Nanobody replacements against a Panagrolaimus chromo domain-containing protein

The target is a Chromo domain-containing protein from Panagrolaimus, possibly a single domain of it: MVNVQIISSIIFDKIVFYEVVNDRGEKFLAEEKEIHPASLVRRYRKAHPNPVKAWEVEEIININLDDAMVHVKWKPSPPGPGKPIKNWENSWIYFGNLYCPKLIERFQRRCRPEVADEIEEMKERLGHVGLTRGQADDRS

The starting nanobody, numbered sequentially like the target rather than by an antibody scheme: EVQLVESGGGLVQAGGSLRLFCAASGFDFSSYNMAWLRQAPGKRREWVALILYNGLTAYADSVKDRFTISRDNAKNTVSLQMNSLKPEDTAIYFCARFDSPSNLLWGQGTQVTVSS

Computed backbone of the complex, before any changes:
Amino acid sequence: MVNVQIISSIIFDKIVFYEVVNDRGEKFLAEEKEIHPASLVRRYRKAHPNPVKAWEVEEIININLDDAMVHVKWKPSPPGPGKPIKNWENSWIYFGNLYCPKLIERFQRRCRPEVADEIEEMKERLGHVGLTRGQADDRS
Amino acid sequence: EVQLVESGGGLVQAGGSLRLFCAASGFDFSSYNMAWLRQAPGKRREWVALILYNGLTAYADSVKDRFTISRDNAKNTVSLQMNSLKPEDTAIYFCARFDSPSNLLWGQGTQVTVSS
């Protein structure tokens, strides 16, 4: 098994792709199932809870509870190295691929209590409760 | 003014090869991730191949080792070399540009038909 290091991730068509580098310095783009050991991906996700790290979420606009899709506003960012900062169009992202506990909590405070409770139940169902994926942000 | 124009589709026998081209204009092509997707009759659109602005590539399992995506930043083109074509590769093929993590801009597509 070749030793690899995950250096970034992107999301495309609801699939997360990882940029990996091997011990020869060669870079590859791989899906989770192609990365061994699986613990490597788990550790990376704990440290980087948003797989769209190149586009950071600025705000949660809405959550569709029927399909667990989250309408997000992106922080402005350049489309590539050395390019001017661009405002990105808002997007719908699957809740399970998005980890923004403070922003989600802020959105819940703006909701009616019954809606906020449904969001909390969705967090429990999708494994976000009491634990933040990559909450190991103090993960010493 | 942003345009993606696909070409190179056609009718080909199973086992044959075809090269698709995507001409891009109206934006800073070298800074964008690009992809090929396809849609067969009665099927959902599926991704085929992805190429990042830095040249890294990925392929759907169904096309690995048969298809090769490439880009030419000097000519603002993305290509898809398709070898060992199968009838199940029959579809409209779309070139796409990433506009955000979940949004793509794509062209009108080019038809590929693989006869048995």

All structures and binding outcomes here come from computation, not experiment.

1. What does D28E/T57S/P101R, spanning the nanobody's three CDR loops, do to the starting design? Result: The modelled interface holds level, and the start remains the incumbent, or running best. D28 forms a salt bridge with target K83, whereas E28 finds no steady partner. P101 rests against target W55 and W74, but R101 only grazes W55. Position 57 brushes target L29 either way. The pose shifts, and the contacts do not explain why these losses cost nothing overall.

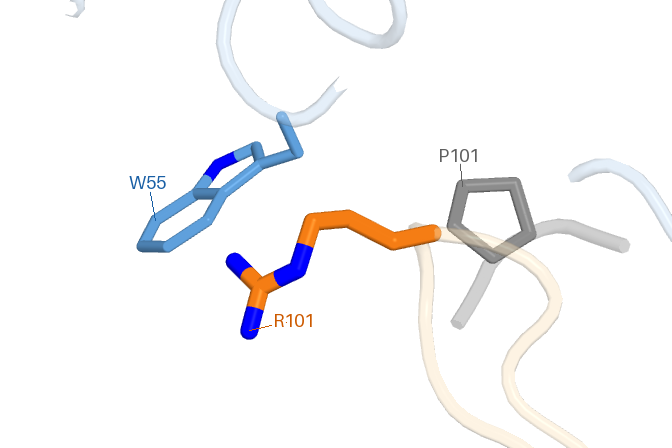
P101R near target W55, with the old side chain gray, the new one orange and target residues blue. Only one of the repeated predictions is pictured each time, with dashes for its possible hydrogen bonds; the text follows the consensus of the predictions, so the two can differ.

2. How does Y32H/L56I, in CDR1 and CDR2, fare? Result: Computed binding goes down. In the incumbent, Y32 hydrogen-bonds to target K86 and L56 lies against target E19 and K27. Histidine has a shorter reach than tyrosine, and isoleucine branches closer to the backbone than leucine. Either could matter, but this design cannot be placed reliably on the target.

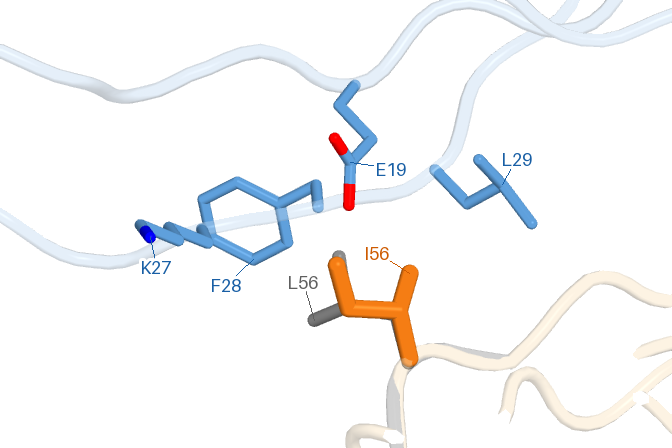
L56I overlaid on the incumbent's pose, with target E19, K27, F28 and L29.

3. What follows from F98V/D99M in CDR3? Result: The pair is predicted to impair binding, and leaves the pose uncertain. The incumbent's F98 meets the ring of target F12, while D99 only skims target W88. Valine may be too small to replace that aromatic contact, though the methionine could also be responsible.

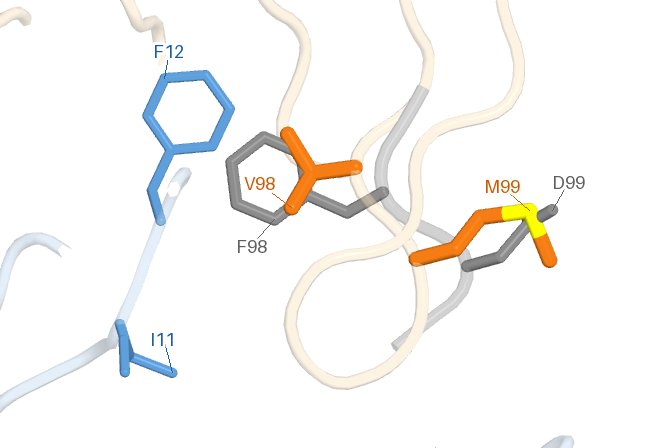
F98V/D99M overlaid on the incumbent's pose, with target I11 and F12.

4. What happens with L50W in CDR2 and S102F in CDR3? Result: The modelled interface deteriorates, with no dependable pose. L50 sits against a hydrophobic patch of target strand residues, F12, F17 and L29, and S102 lightly touches target S91, W92 and I93. Both replacements add large rings, so crowding at either site is plausible.

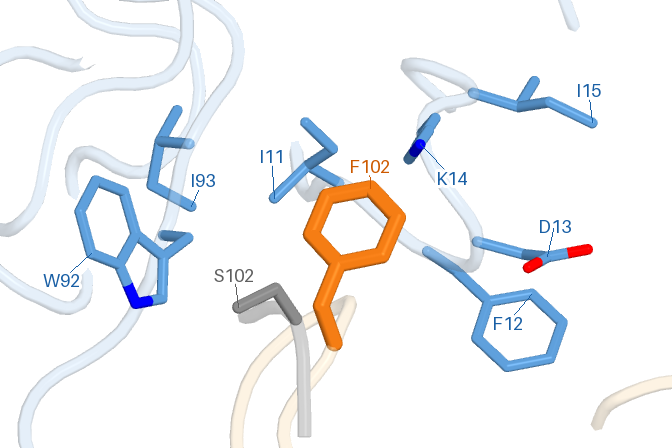
S102F overlaid on the incumbent's pose, near target D13, W92 and I93.

5. What does L56I do alone? Result: Computed binding goes down, and the pose is again unresolved. Leucine and isoleucine are equally large and both hydrophobic, so shape is the likely issue: leucine may lie better along target E19 and K27. This replacement could account for the decline in design 2, leaving the effect of Y32H unknown.

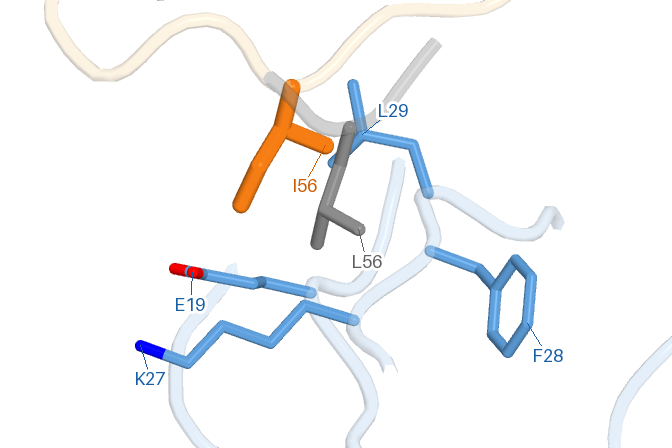
L56I with target E19, K27, F28 and L29.

6. How does N103R in CDR3 compare? Result: Computed binding stays about the same, and the incumbent stands. N103 makes only glancing contact with target N90 and S91, so there may be little to lose. The arginine design has no trustworthy pose, however, making this weak evidence of tolerance.

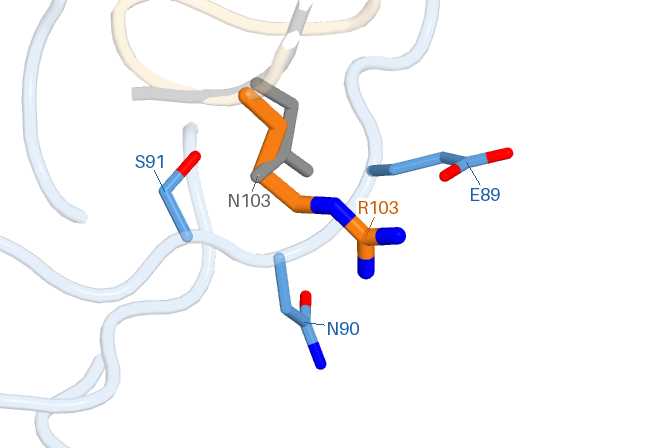
N103R with target E89, N90 and S91.

7. What comes of D28T/S102G? Result: The modelled interface is essentially unchanged in quality, so neither replacement is kept. Neutral T28 gives up the salt bridge to target K83 and gains no steady contact. In a shifted pose, G102 brushes target I11 instead of S91, W92 and I93. A loss and a gain could be cancelling.

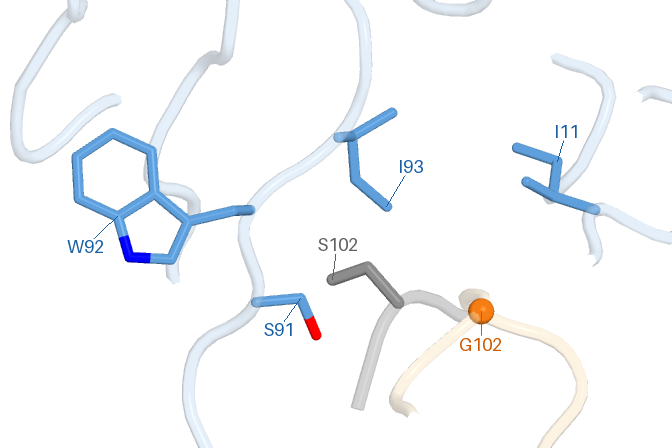
S102G with target I11, S91, W92 and I93.

8. What is the effect of L50A/N54R in CDR2? Result: This design is predicted to impair binding. Alanine removes most of the side chain that covers target F12, F17 and L29, and arginine replaces an asparagine hydrogen-bonded to target E19. Arginine might seem a natural partner for glutamate, but without a reliable pose neither a new salt bridge nor the cause of the decline can be established.

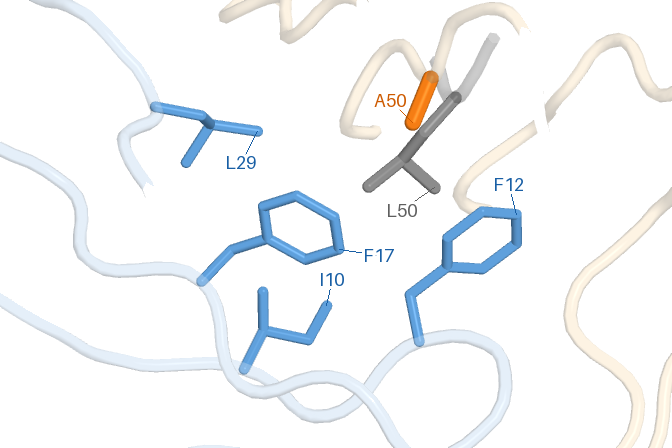
L50A with target I10, F12, F17 and L29.

9. How does D28E/L50R/L104E fare? Result: Computed binding goes down, and no convincing pose emerges. L50 and CDR3's L104 both contact target F12 in the incumbent. Placing charges against that hydrophobic surface probably costs more than lengthening the acid that faces target K83, since D28E also appears in the level design 1.

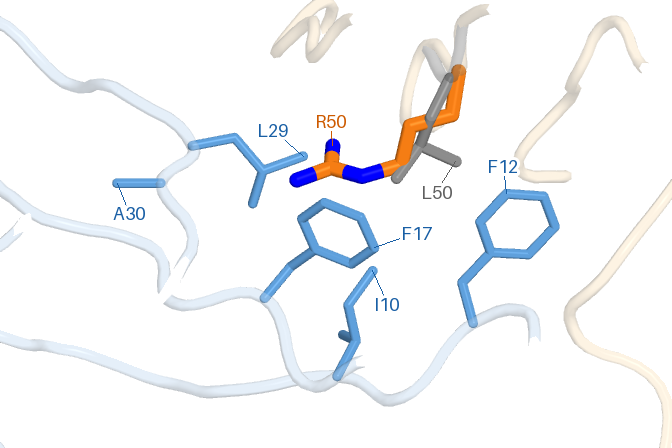
L50R overlaid on the incumbent's pose, with target F12, F17 and L29.

10. What does S102G do alone? Result: The modelled interface improves, and this design becomes the incumbent. G102 itself only grazes target I93, but nearby D99 now settles against target W88. Glycine permits backbone angles that serine disfavors, which may let CDR3 seat better. The comparison with design 7 suggests that D28T offsets this gain.

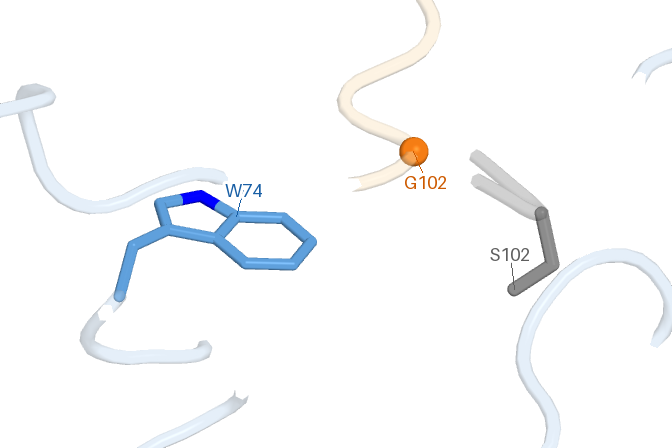
S102G with target W74, the old binder overlaid on the new pose.

11. What happens when A58P in CDR2 and F98Y are added? Result: Computed binding holds roughly steady, and the incumbent stays. P58 keeps alanine's contacts with target F17 and L29. Y98 retains target F12 and hydrogen-bonds to the backbone of target I11, but leaves I10. As the pose shifts, D28 gains a salt bridge to target K83, while L50 loses target F17 and D99 loses target W88. These trades appear to balance.

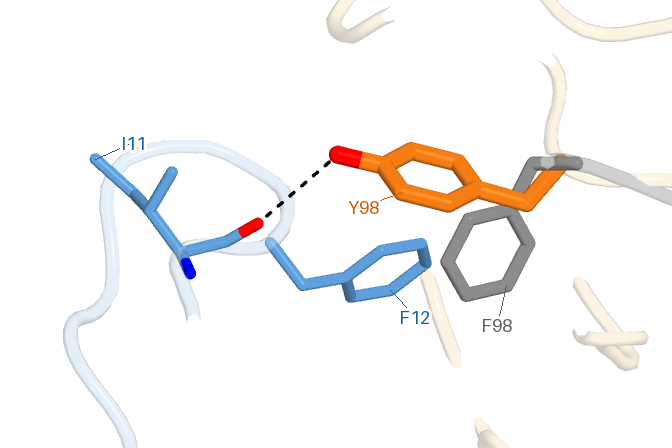
F98Y with target I11 and F12, the old binder overlaid on the new pose.

12. What does F98W/S100G do in CDR3? Result: The pair is predicted to improve binding, and both replacements carry forward. W98 keeps target I10 and F12, reaches target W55 and hydrogen-bonds to the backbone of target I11, an option that phenylalanine's ring lacks. Position 100 makes only faint contacts before and after. P101 gains a backbone hydrogen bond to target S91, and N103 swaps its bond with S91 for one to the backbone of target N90. The larger ring, the more flexible loop or both may be responsible.

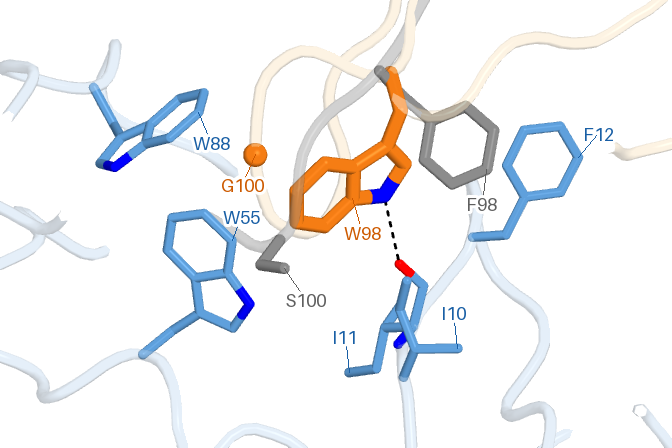
F98W/S100G with target I10, I11, F12, W55 and W88, the old binder overlaid on the new pose.

13. What follows from L50W/W98V/D99M? Result: The modelled interface deteriorates sharply, with no credible pose. Valine cannot match tryptophan's reach across target I10, F12 and W55 or its side-chain hydrogen bond, and W50 may crowd target F12, F17 and L29. D99 has only a slight contact with target W88 to lose. The decline echoes designs 3 and 4 without isolating a cause.

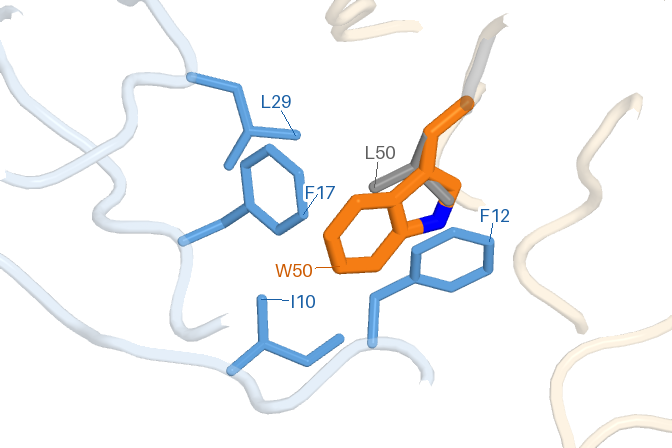
L50W overlaid on the incumbent's pose, with target I10, F12, F17 and L29.

14. How does Y53F in CDR2 fare together with G102T? Result: Computed binding goes down. F53 adds target G80 to tyrosine's contact with P81, and T102 presses on target I93, which glycine only brushes. Yet the backbone hydrogen bonds from P101 to target S91 and from N103 to target E89 disappear, and framework D61 approaches the like-charged target E31. Threonine may constrain the loop, although the lost tyrosine hydroxyl could also count.

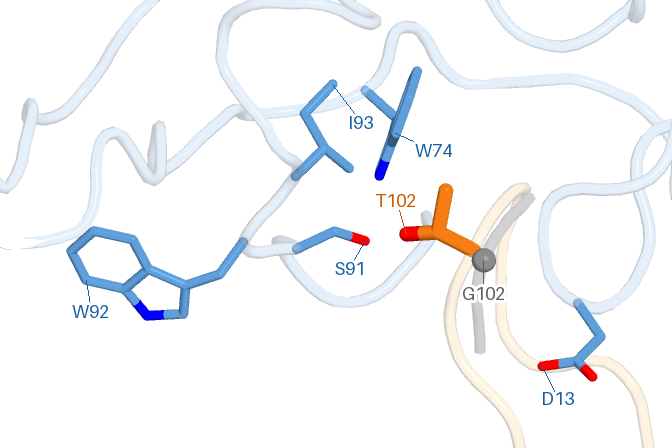
G102T with target D13, W74, S91, W92 and I93.

15. What is the effect of S31D/L50V/D99G, one replacement per CDR? Result: The modelled interface improves greatly, making this the incumbent. S31 merely rests against target K83, whereas D31 forms salt bridges with target K83 and K86 and contacts P79. D28 also pairs with K86. The smaller V50 retains only target F12, which framework L37 now reaches too, and G99 skims target W55 and W88. W98 loses its hydrogen bond and its contact with W55. Charge pairing with the lysine-bearing loop is an attractive explanation, but all three replacements arrive together.

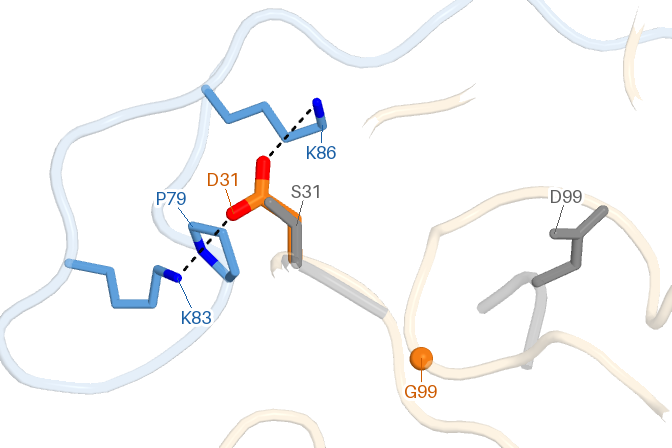
S31D/D99G with target P79, K83 and K86, the old binder overlaid on the new pose.

16. What does G100N/G102S do? Result: It is predicted to impair binding. Position 100 stays in light contact with target W88, exchanging W55 for I10, and position 102 still grazes target S91. These contacts explain little. A backbone preference for glycine would fit, especially given design 10.

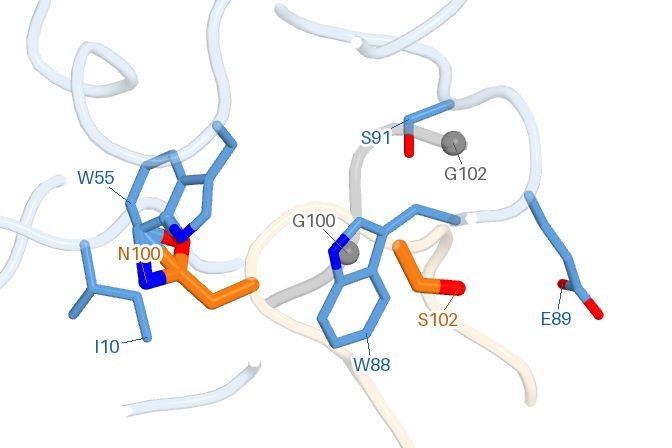
G100N/G102S with target I10, W55, W88, E89 and S91.

17. What happens with D31I alone? Result: Computed binding goes down steeply. Isoleucine only brushes target K86, losing aspartate's salt bridges to K83 and K86 and its contact with P79. D28 also parts from K86, Y53 from target G80, and N103 from the backbone of target W92. The acid at 31 thus appears to anchor this region in a way a hydrophobic side chain cannot.

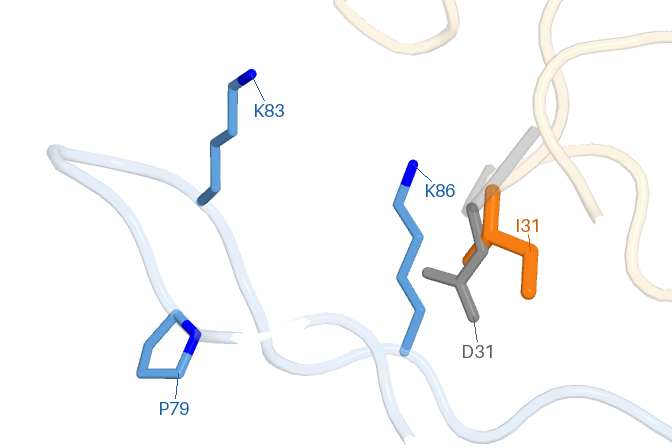
D31I with target P79, K83 and K86.

Design 15 is the best overall, carrying S31D/L50V/F98W/D99G/S100G/S102G. Its predicted binding is far better than the start's, with moderate confidence in the modelled interface.

The final sequence: EVQLVESGGGLVQAGGSLRLFCAASGFDFSDYNMAWLRQAPGKRREWVAVILYNGLTAYADSVKDRFTISRDNAKNTVSLQMNSLKPEDTAIYFCARWGGPGNLLWGQGTQVTVSS

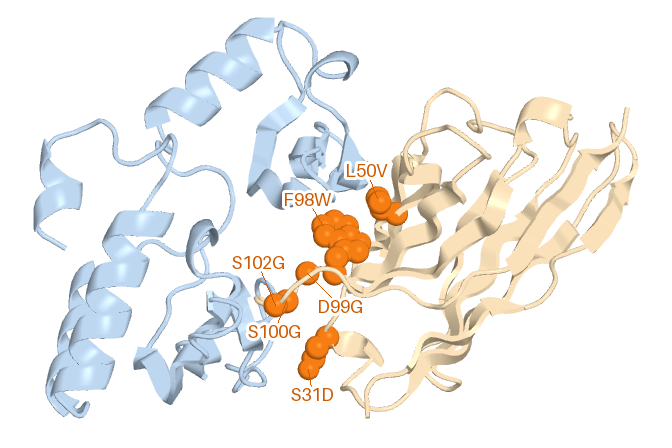
The final complex, with the target pale blue, the binder pale orange and side chains that differ from the start as orange spheres.

For this target, the predictions favor hydrophobic cover around F12, supplied by binder A35, L37, W47, V50, W98 and L104. An aromatic side chain appears to suit binder position 98, and a modest aliphatic one position 50. Binder L52 and A58 extend the cover to target L29, and leucine is preferred to isoleucine at 56, against target E19 and K27.

The target's K83 and K86 favor acidic partners, most clearly binder D31, supported by D28. Framework D61 and K64 pair with target K33 and E34, though neither is varied here. In CDR3, the predictions favor glycine at 102, and less certainly at 99 and 100, around a P101 that meets target W55, W74 and W88.

The clearest replacements to avoid are isoleucine at binder positions 31 and 56. Tryptophan, arginine or alanine at 50, valine at 98, glutamate at 104 and bulk at 102 also look unfavorable, though that evidence comes from combined replacements.